Target, the thiol:disulfide interchange protein DsbE from Sphaerotilaceae: MPIASVPSADGAPVPLHDGKAKVTYVDFWASWCGPCRQSFPWMNRMQAKYGAQGLRIVAVNLDASRADAQAFLKEVPASVSLGFDPKGDSARRVGVRTIPSSVLLGPDGRVLMQHSGFRAEDEADLEARIAAALKTP

Starting binder, a 118-residue nanobody: QVQLQESGGGLVQAGGSLRLSCAASGTSFPIAKAGWYRQAPGKERELVAGIILRRITSYADSVKSRFTISRDNAKNTVYLQMNSLKPEDTAVYYCAAKFTGDESKLYWGQGTQVTVSS

Structure prediction before any mutation:
Amino acid sequence: MPIASVPSADGAPVPLHDGKAKVTYVDFWASWCGPCRQSFPWMNRMQAKYGAQGLRIVAVNLDASRADAQAFLKEVPASVSLGFDPKGDSARRVGVRTIPSSVLLGPDGRVLMQHSGFRAEDEADLEARIAAALKTP
Amino acid sequence: QVQLQESGGGLVQAGGSLRLSCAASGTSFPIAKAGWYRQAPGKERELVAGIILRRITSYADSVKSRFTISRDNAKNTVYLQMNSLKPEDTAVYYCAAKFTGDESKLYWGQGTQVTVSS
Repeated sequence: MPIASVPSADGAPVPLHDGKAKVTYVDFWASWCGPCRQSFPWMNRMQAKYGAQGLRIVAVNLDASRADAQAFLKEVPASVSLGFDPKGDSARRVGVRTIPSSVLLGPDGRVLMQHSGFRAEDEADLEARIAAALKTP
Repeated sequence: QVQLQESGGGLVQAGGSLRLSCAASGTSFPIAKAGWYRQAPGKERELVAGIILRRITSYADSVKSRFTISRDNAKNTVYLQMNSLKPEDTAVYYCAAKFTGDESKLYWGQGTQVTVSS
């Protein structure tokens, strides 16, 4: 099912079609998620590397408490867009059962890829999928 | 007075399984989120499994696919099913939780020892 919007930094949904991104990488994370710490340096690098080519990365937080999310972010720098979804509506629509999880979205919000987990050995394949999606007309 | 009590630890051979339980008492509020931490001698305490939003889970890489966190719908008990145990899983395991009604306070259990022999 296409995803028509993602949460913004203040939690309000932002339509994907109103953005300039060709490809959107959505990461679902929470403060009670050790492996979620591993994805942020990679996401920061991917946003820097592919942003001009039309990549938008949104890290969607699932903590009920914004304070818990902010404490995590003080230790784990994020230079990607942040969304806040304390009720978990976006995670439910995607069918997220474990975190970290991510989805790669096309310009119309269609899910091009869904990935569960994040490990260092996933980086090359995930980047290749992003690069391929950015080249698709 | 709110308390978390772990149980189910013990000695097990490598390859074996254990199921840890964490029961909450002293409150009528349901658990809002919970996690299992472990601490081996000489090491820092690490989060090995977490559950939020009733059913979204997270696992440390070292235990993924071997451990499963769950909660009882009858309330206030969280479990850690540990399969395919390895000697490096030997640690004191602690339950931690926050309750609906006061999510600013994190409660800890007293810990239960898990020892995995080779």

The site on DsbE included W32 and P35, the stretch from L62 to D68, residues between P86 and R92, and a loop from V96 to I99. Numbering is sequential along each chain and follows no antibody scheme. All structures and outcomes here were computed, and no affinity was measured.

In the starting model, the binder's K33, L47, A96 and L106 lay against target W32. In CDR2, T57 paired backbone to backbone with target R97 and I99, and S58 hydrogen-bonded to the I99 backbone. Binder K33 formed salt bridges with target D63 and D68, and binder K98 with D68.

## Variant 1: R54A, S104E

Where R54A and S104E were made, predicted affinity slipped. Position 54 had no steady contact before or after, and E104 in CDR3 only grazed target S65. Elsewhere, binder I52 and I56 gained packing, but K33 lost its salt bridge to target D63 and L106 left target W32, which may have cost more.

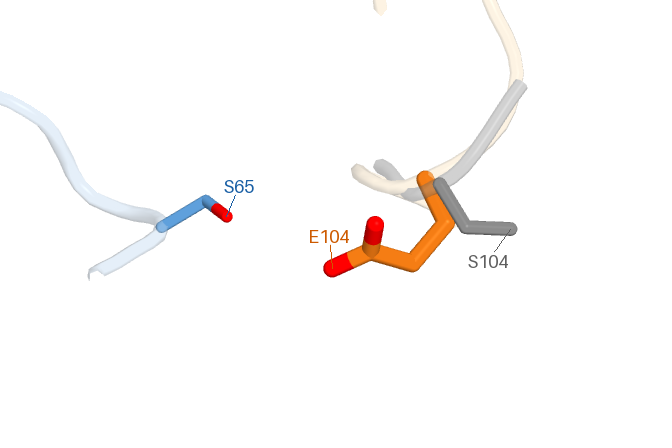
S104E near target S65, with the old side chain in gray, the new one in orange and target residues in blue. In every panel, a dashed line is a polar contact in that particular model; the discussion ignores those that don't recur across predictions.

## Variant 2: A34V, Y59V, A96Y

Following A34V, Y59V and A96Y, the binder was predicted to bind much more weakly. The larger residues at 34 and 96 made less contact with target W32 than the alanines had, suggesting that bulk fitted poorly there. V59, like the tyrosine, only brushed target P35. Despite some new CDR2 packing, binder T57 lost a hydrogen bond to the target's R97 backbone.

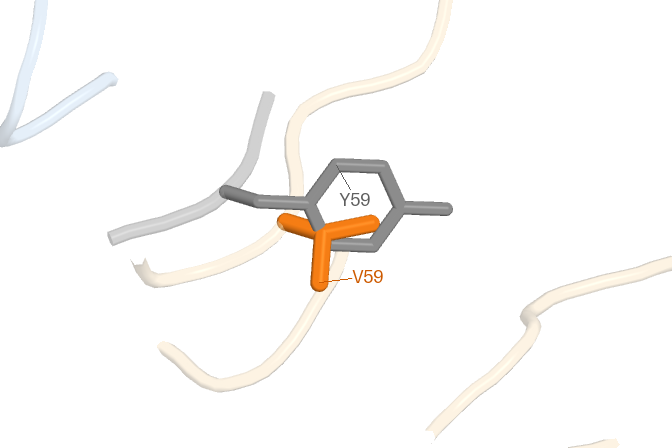
Y59V, with no target residue near enough to be drawn.

## Variant 3: G35H, T57I, Y59L

With G35H, T57I and Y59L, binding was expected to fall sharply relative to the starting design. The variant could not be placed reliably on the target. Histidine might have crowded target W32, which binder G35 had skimmed, and isoleucine removed the hydroxyl at 57, but neither explanation could be checked.

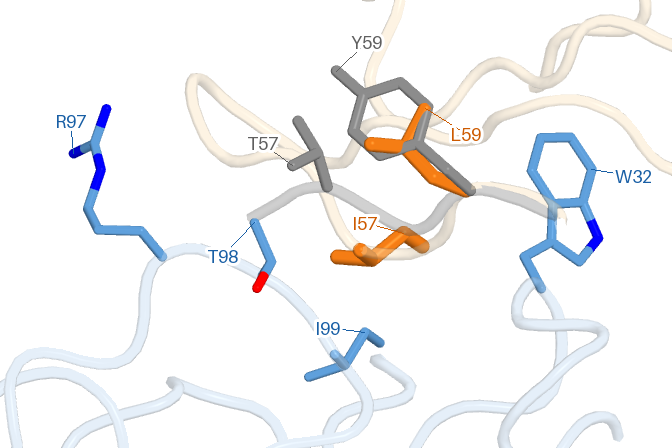
T57I and Y59L laid onto the earlier pose, with target W32, R97, T98 and I99.

## Variant 4: Y59S, A97R

In the Y59S and A97R variant, the modelled bond with the target was weaker. Binder positions 59 and 97 kept their faint contacts with target P35 and W32, respectively. However, binder T57 and S58 lost hydrogen bonds to the backbone of target R97 and I99, so the changes may have unsettled CDR2 indirectly.

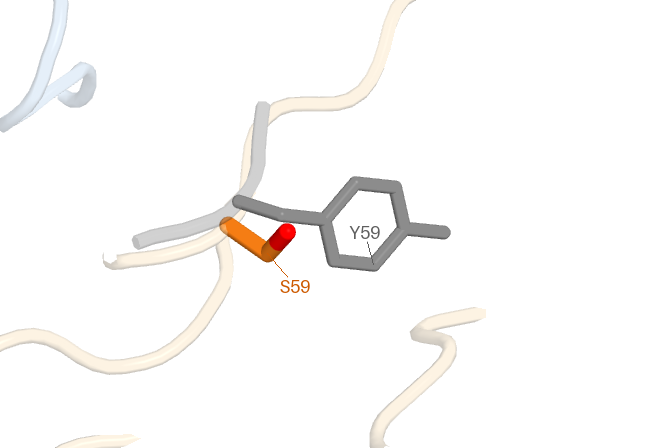
Y59S, which had no target residue close enough to show.

## Variant 5: T57H, S58V

When T57H and S58V were made, predicted recognition deteriorated. H57 kept the backbone pairing, and V58 still rested on target C33 and I99. Both hydroxyls were gone, along with their hydrogen bonds to the target's R97 and I99 backbone. That loss, or the extra bulk in a close-fitting stretch, could explain the result.

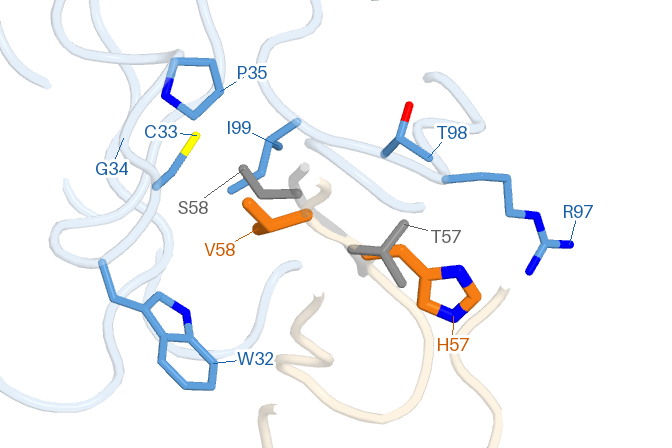
T57H and S58V beside target W32, C33, P35 and R97 to I99.

## Variant 6: K33E, I52T

All told, the K33E and I52T variant was predicted to bind far more strongly, and it became the best design so far. The pose shifted. In CDR1, E33 gave up the lysine's salt bridges but hydrogen-bonded to target W32 and the A64 backbone, and also packed against A64. Binder I52 had touched target L62, whereas the smaller T52 met W32. Binder I56 now reached L62, and R54 reached target G88.

E33 sat near target D63 and D68, so charge alone would have argued against it. The new hydrogen bonds and packing presumably outweighed the repulsion, though neither change was tested alone.

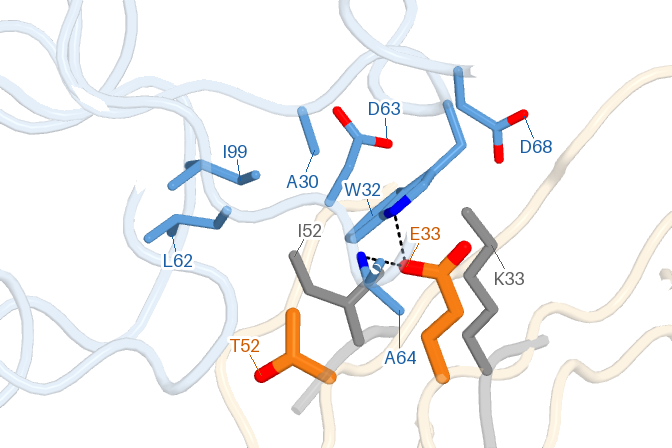
K33E and I52T among target W32, L62, D63, A64 and D68.

## Variant 7: R54W, I56Y, K98H

Where R54W, I56Y and K98H were made, computed affinity dropped steeply from that of variant 6. No dependable pose emerged. Binder R54 had engaged target K87, G88 and D89, I56 had nestled against target L62, T98 and I99, and K98 had paired with target D68. Large rings may not have fitted CDR2's place on the target, and a mostly neutral histidine would replace lysine poorly in a salt bridge.

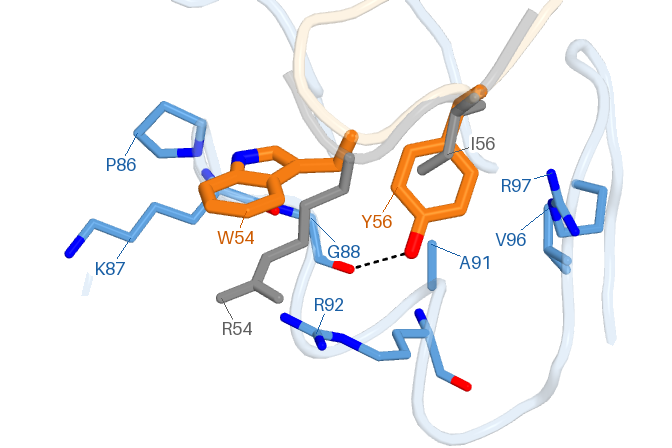
R54W and I56Y with target K87, G88, A91, R92, V96 and R97.

## Variant 8: S58D, Y59F

Following S58D and Y59F, the binder was modelled as binding much more weakly. D58 stayed against target W32 and C33 but lost the serine's packing and hydrogen bond with I99. A carboxylate probably suited this largely nonpolar spot badly. F59 lost the tyrosine's light touch on target P35, and new packing by binder I56 did not compensate.

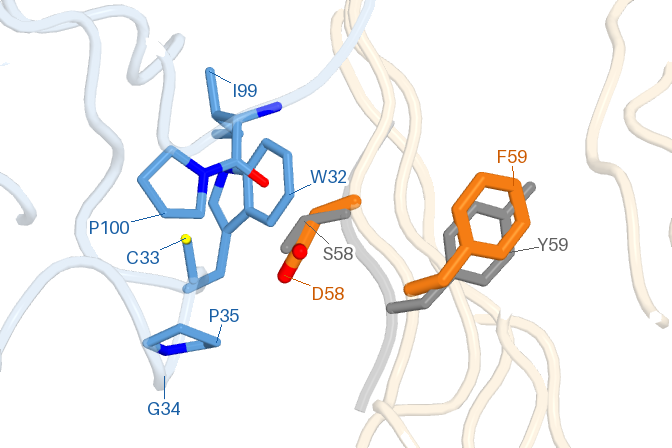
S58D and Y59F near target W32, C33, P35 and I99.

## Variant 9: T57S, K98R

With T57S and K98R, binding was expected to stay about level, and variant 6 remained the best design so far. S57 preserved the backbone pairing with target R97 and I99. Binder R98 kept the salt bridge to target D68 and added packing on S65. Both changes conserved the original chemistry, which probably explains their small combined effect.

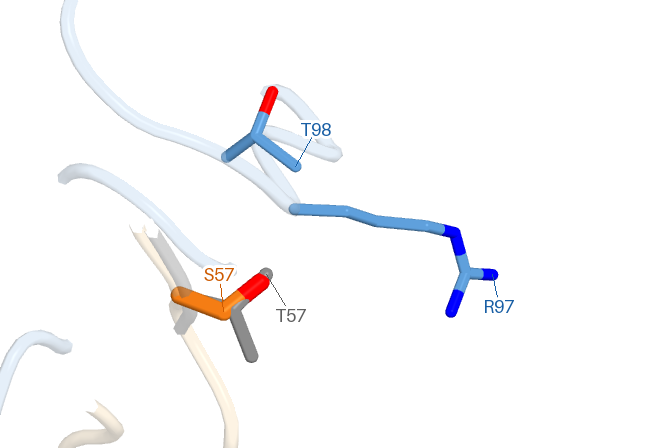
T57S alongside target R97 and T98.

## Variant 10: G50A, S58T

In the G50A and S58T variant, the predicted bond was weaker than in the best design so far. A50 pressed on target W32, which glycine had only grazed. T58 kept the hydrogen bond to the target's I99 backbone but lost contact with C33. Each change added just a methyl group, hinting that there was little spare room around W32.

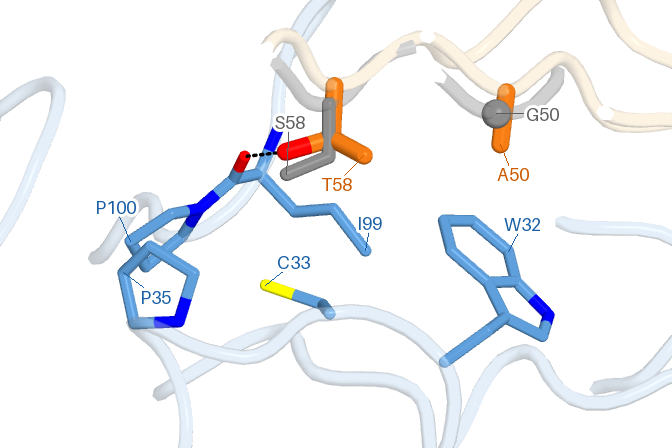
G50A and S58T with target W32, C33, P35 and I99.

## Variant 11: I56F, S58N

When I56F and S58N were made, computed recognition deteriorated badly. The variant had no trustworthy pose from which to read contacts. Both changes enlarged side chains that had already lain against the target, near I99, so crowding was a plausible cause.

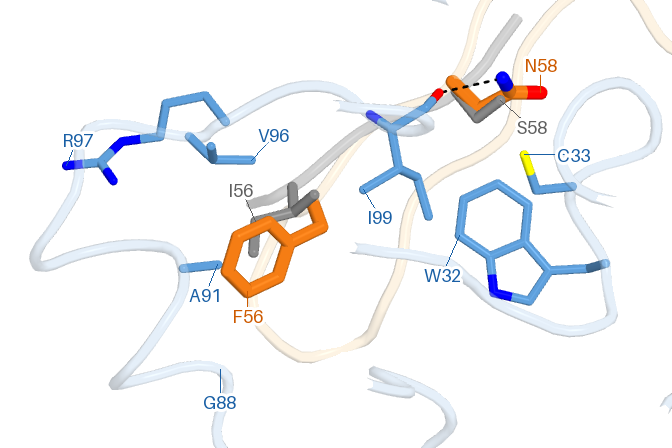
I56F and S58N with target W32, C33, A91, V96, R97 and I99.

## Variant 12: L53R, R54A

All told, the L53R and R54A variant was predicted to bind more strongly, and it replaced variant 6 as the best design so far. R53 lay against target K87, where leucine had made no steady contact. A54 still touched target G88, giving up the arginine's hydrogen bond to the K87 backbone and its salt bridge with D89, but also removing a positive charge beside target R92. That relief may have helped, as may new packing of binder I56 on target R97. R54A had also appeared in variant 1, so its effect probably depended on the pose or the accompanying change.

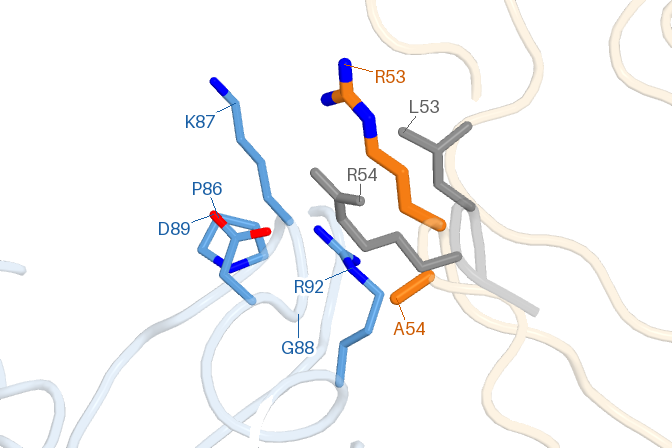
L53R and R54A by target K87, G88, D89 and R92.

## Variant 13: G50Q, T52S, I56L

Where G50Q, T52S and I56L were made, predicted affinity fell far below that of variant 12. Q50 put bulk against target W32, while S52, lacking threonine's methyl, largely let go of it. L56 gained target V96 but lost T98 and I99, and binder S58 also came away from I99. CDR2 seemed to depend on side-chain shape as well as hydrophobicity.

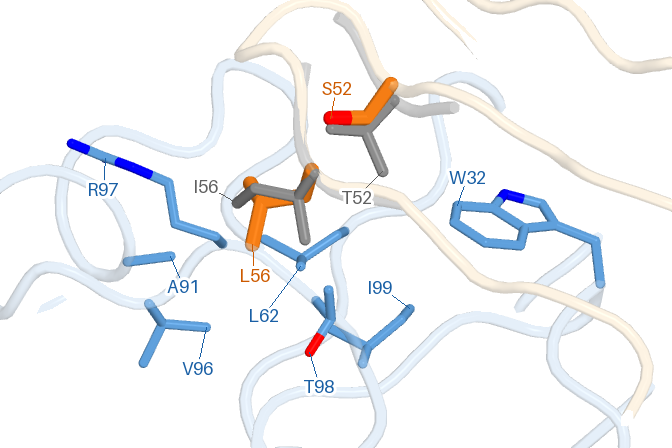
T52S and I56L with target W32, L62, A91 and V96 to I99.

## Variant 14: R55S, S58G, S104E

Following R55S, S58G and S104E, the binder was expected to bind more strongly, making this the best design so far. E104, which had only grazed target S65 in variant 1, now hydrogen-bonded to it, while binder E103 lost its packing there. S55 removed a positive charge near target R97, though the contact was slight before and after.

G58 gave up the serine's packing and its hydrogen bond to target I99, so that bond was dispensable here, and binder I56 also left I99. Glycine may have eased a tight fit, but no single change could be credited.

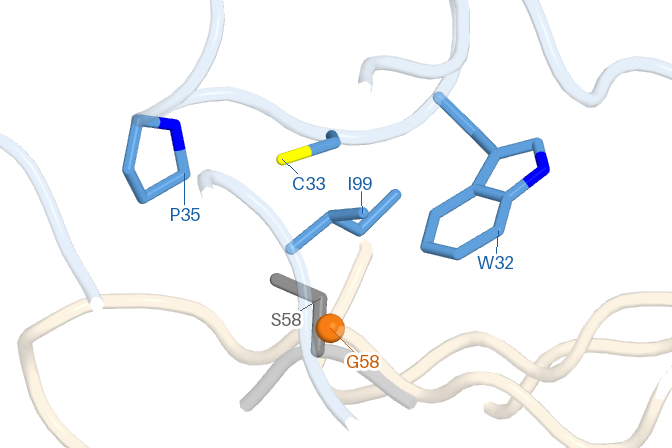
S58G next to target W32, C33, P35 and I99.

## Variant 15: G50S, G58A

With G50S and G58A, modelled binding decreased sharply relative to variant 14. S50 packed on target W32 and hydrogen-bonded to its backbone, and A58 met target C33 and I99. Binder I56 regained I99 but lost target R97, and T52 lost target L62. The added atoms may have pushed the rest of CDR2 out of position.

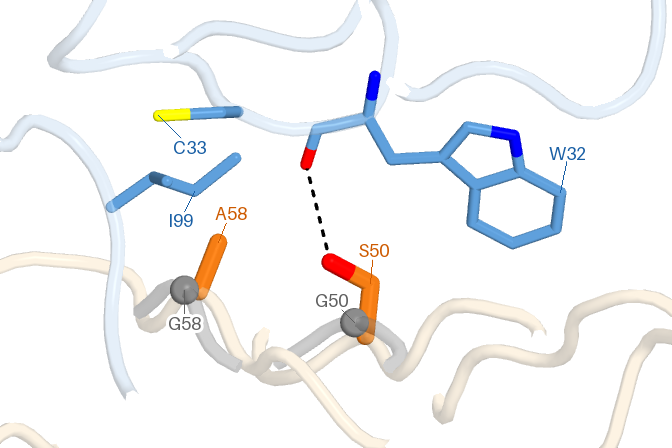
G50S and G58A against target W32, C33 and I99.

## What the predictions favored

Variant 14 was the best design overall, with a confidently modelled interface and far stronger predicted binding than the start. It carried K33E, I52T, L53R, R54A, R55S, S58G and S104E.

Final sequence: QVQLQESGGGLVQAGGSLRLSCAASGTSFPIAEAGWYRQAPGKERELVAGITRASITGYADSVKSRFTISRDNAKNTVYLQMNSLKPEDTAVYYCAAKFTGDEEKLYWGQGTQVTVSS

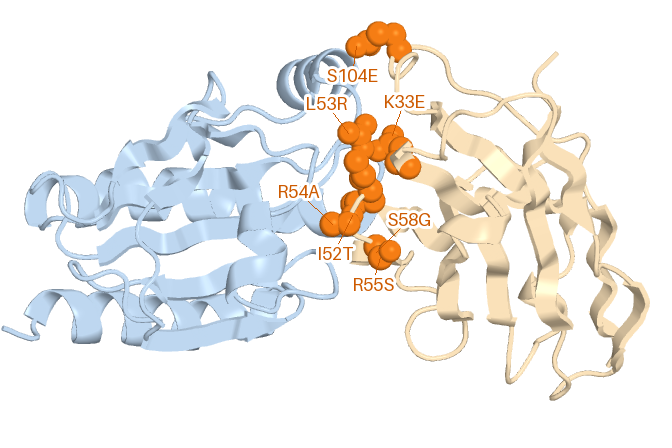
The final complex, with the target in pale blue, the binder in pale orange and side chains that differ from the start as orange spheres.

The predictions favored a close, uncrowded fit around target W32. Binder L47 and T52 packed on it, and glutamate at 33 hydrogen-bonded to it and to the A64 backbone despite nearby acidic residues. Along the target's R97 to I99 loop, they favored isoleucine at 56 for packing and threonine or serine at 57, where the backbones paired. Alanine at 54 suited target G88 and R92, alongside arginine at 53 and serine at 55. In CDR3, lysine or arginine at 98 paired with target D68, while E103 and E104 met target A64 and S65.

The main thing to avoid was added bulk. Every variant that replaced binder G50 or enlarged position 58 had weaker predicted binding, even when it gained contacts, and the best design had glycine at both. Variants that replaced binder I56 or Y59 also fared worse. Because changes always came in groups, these preferences were inferences from combinations.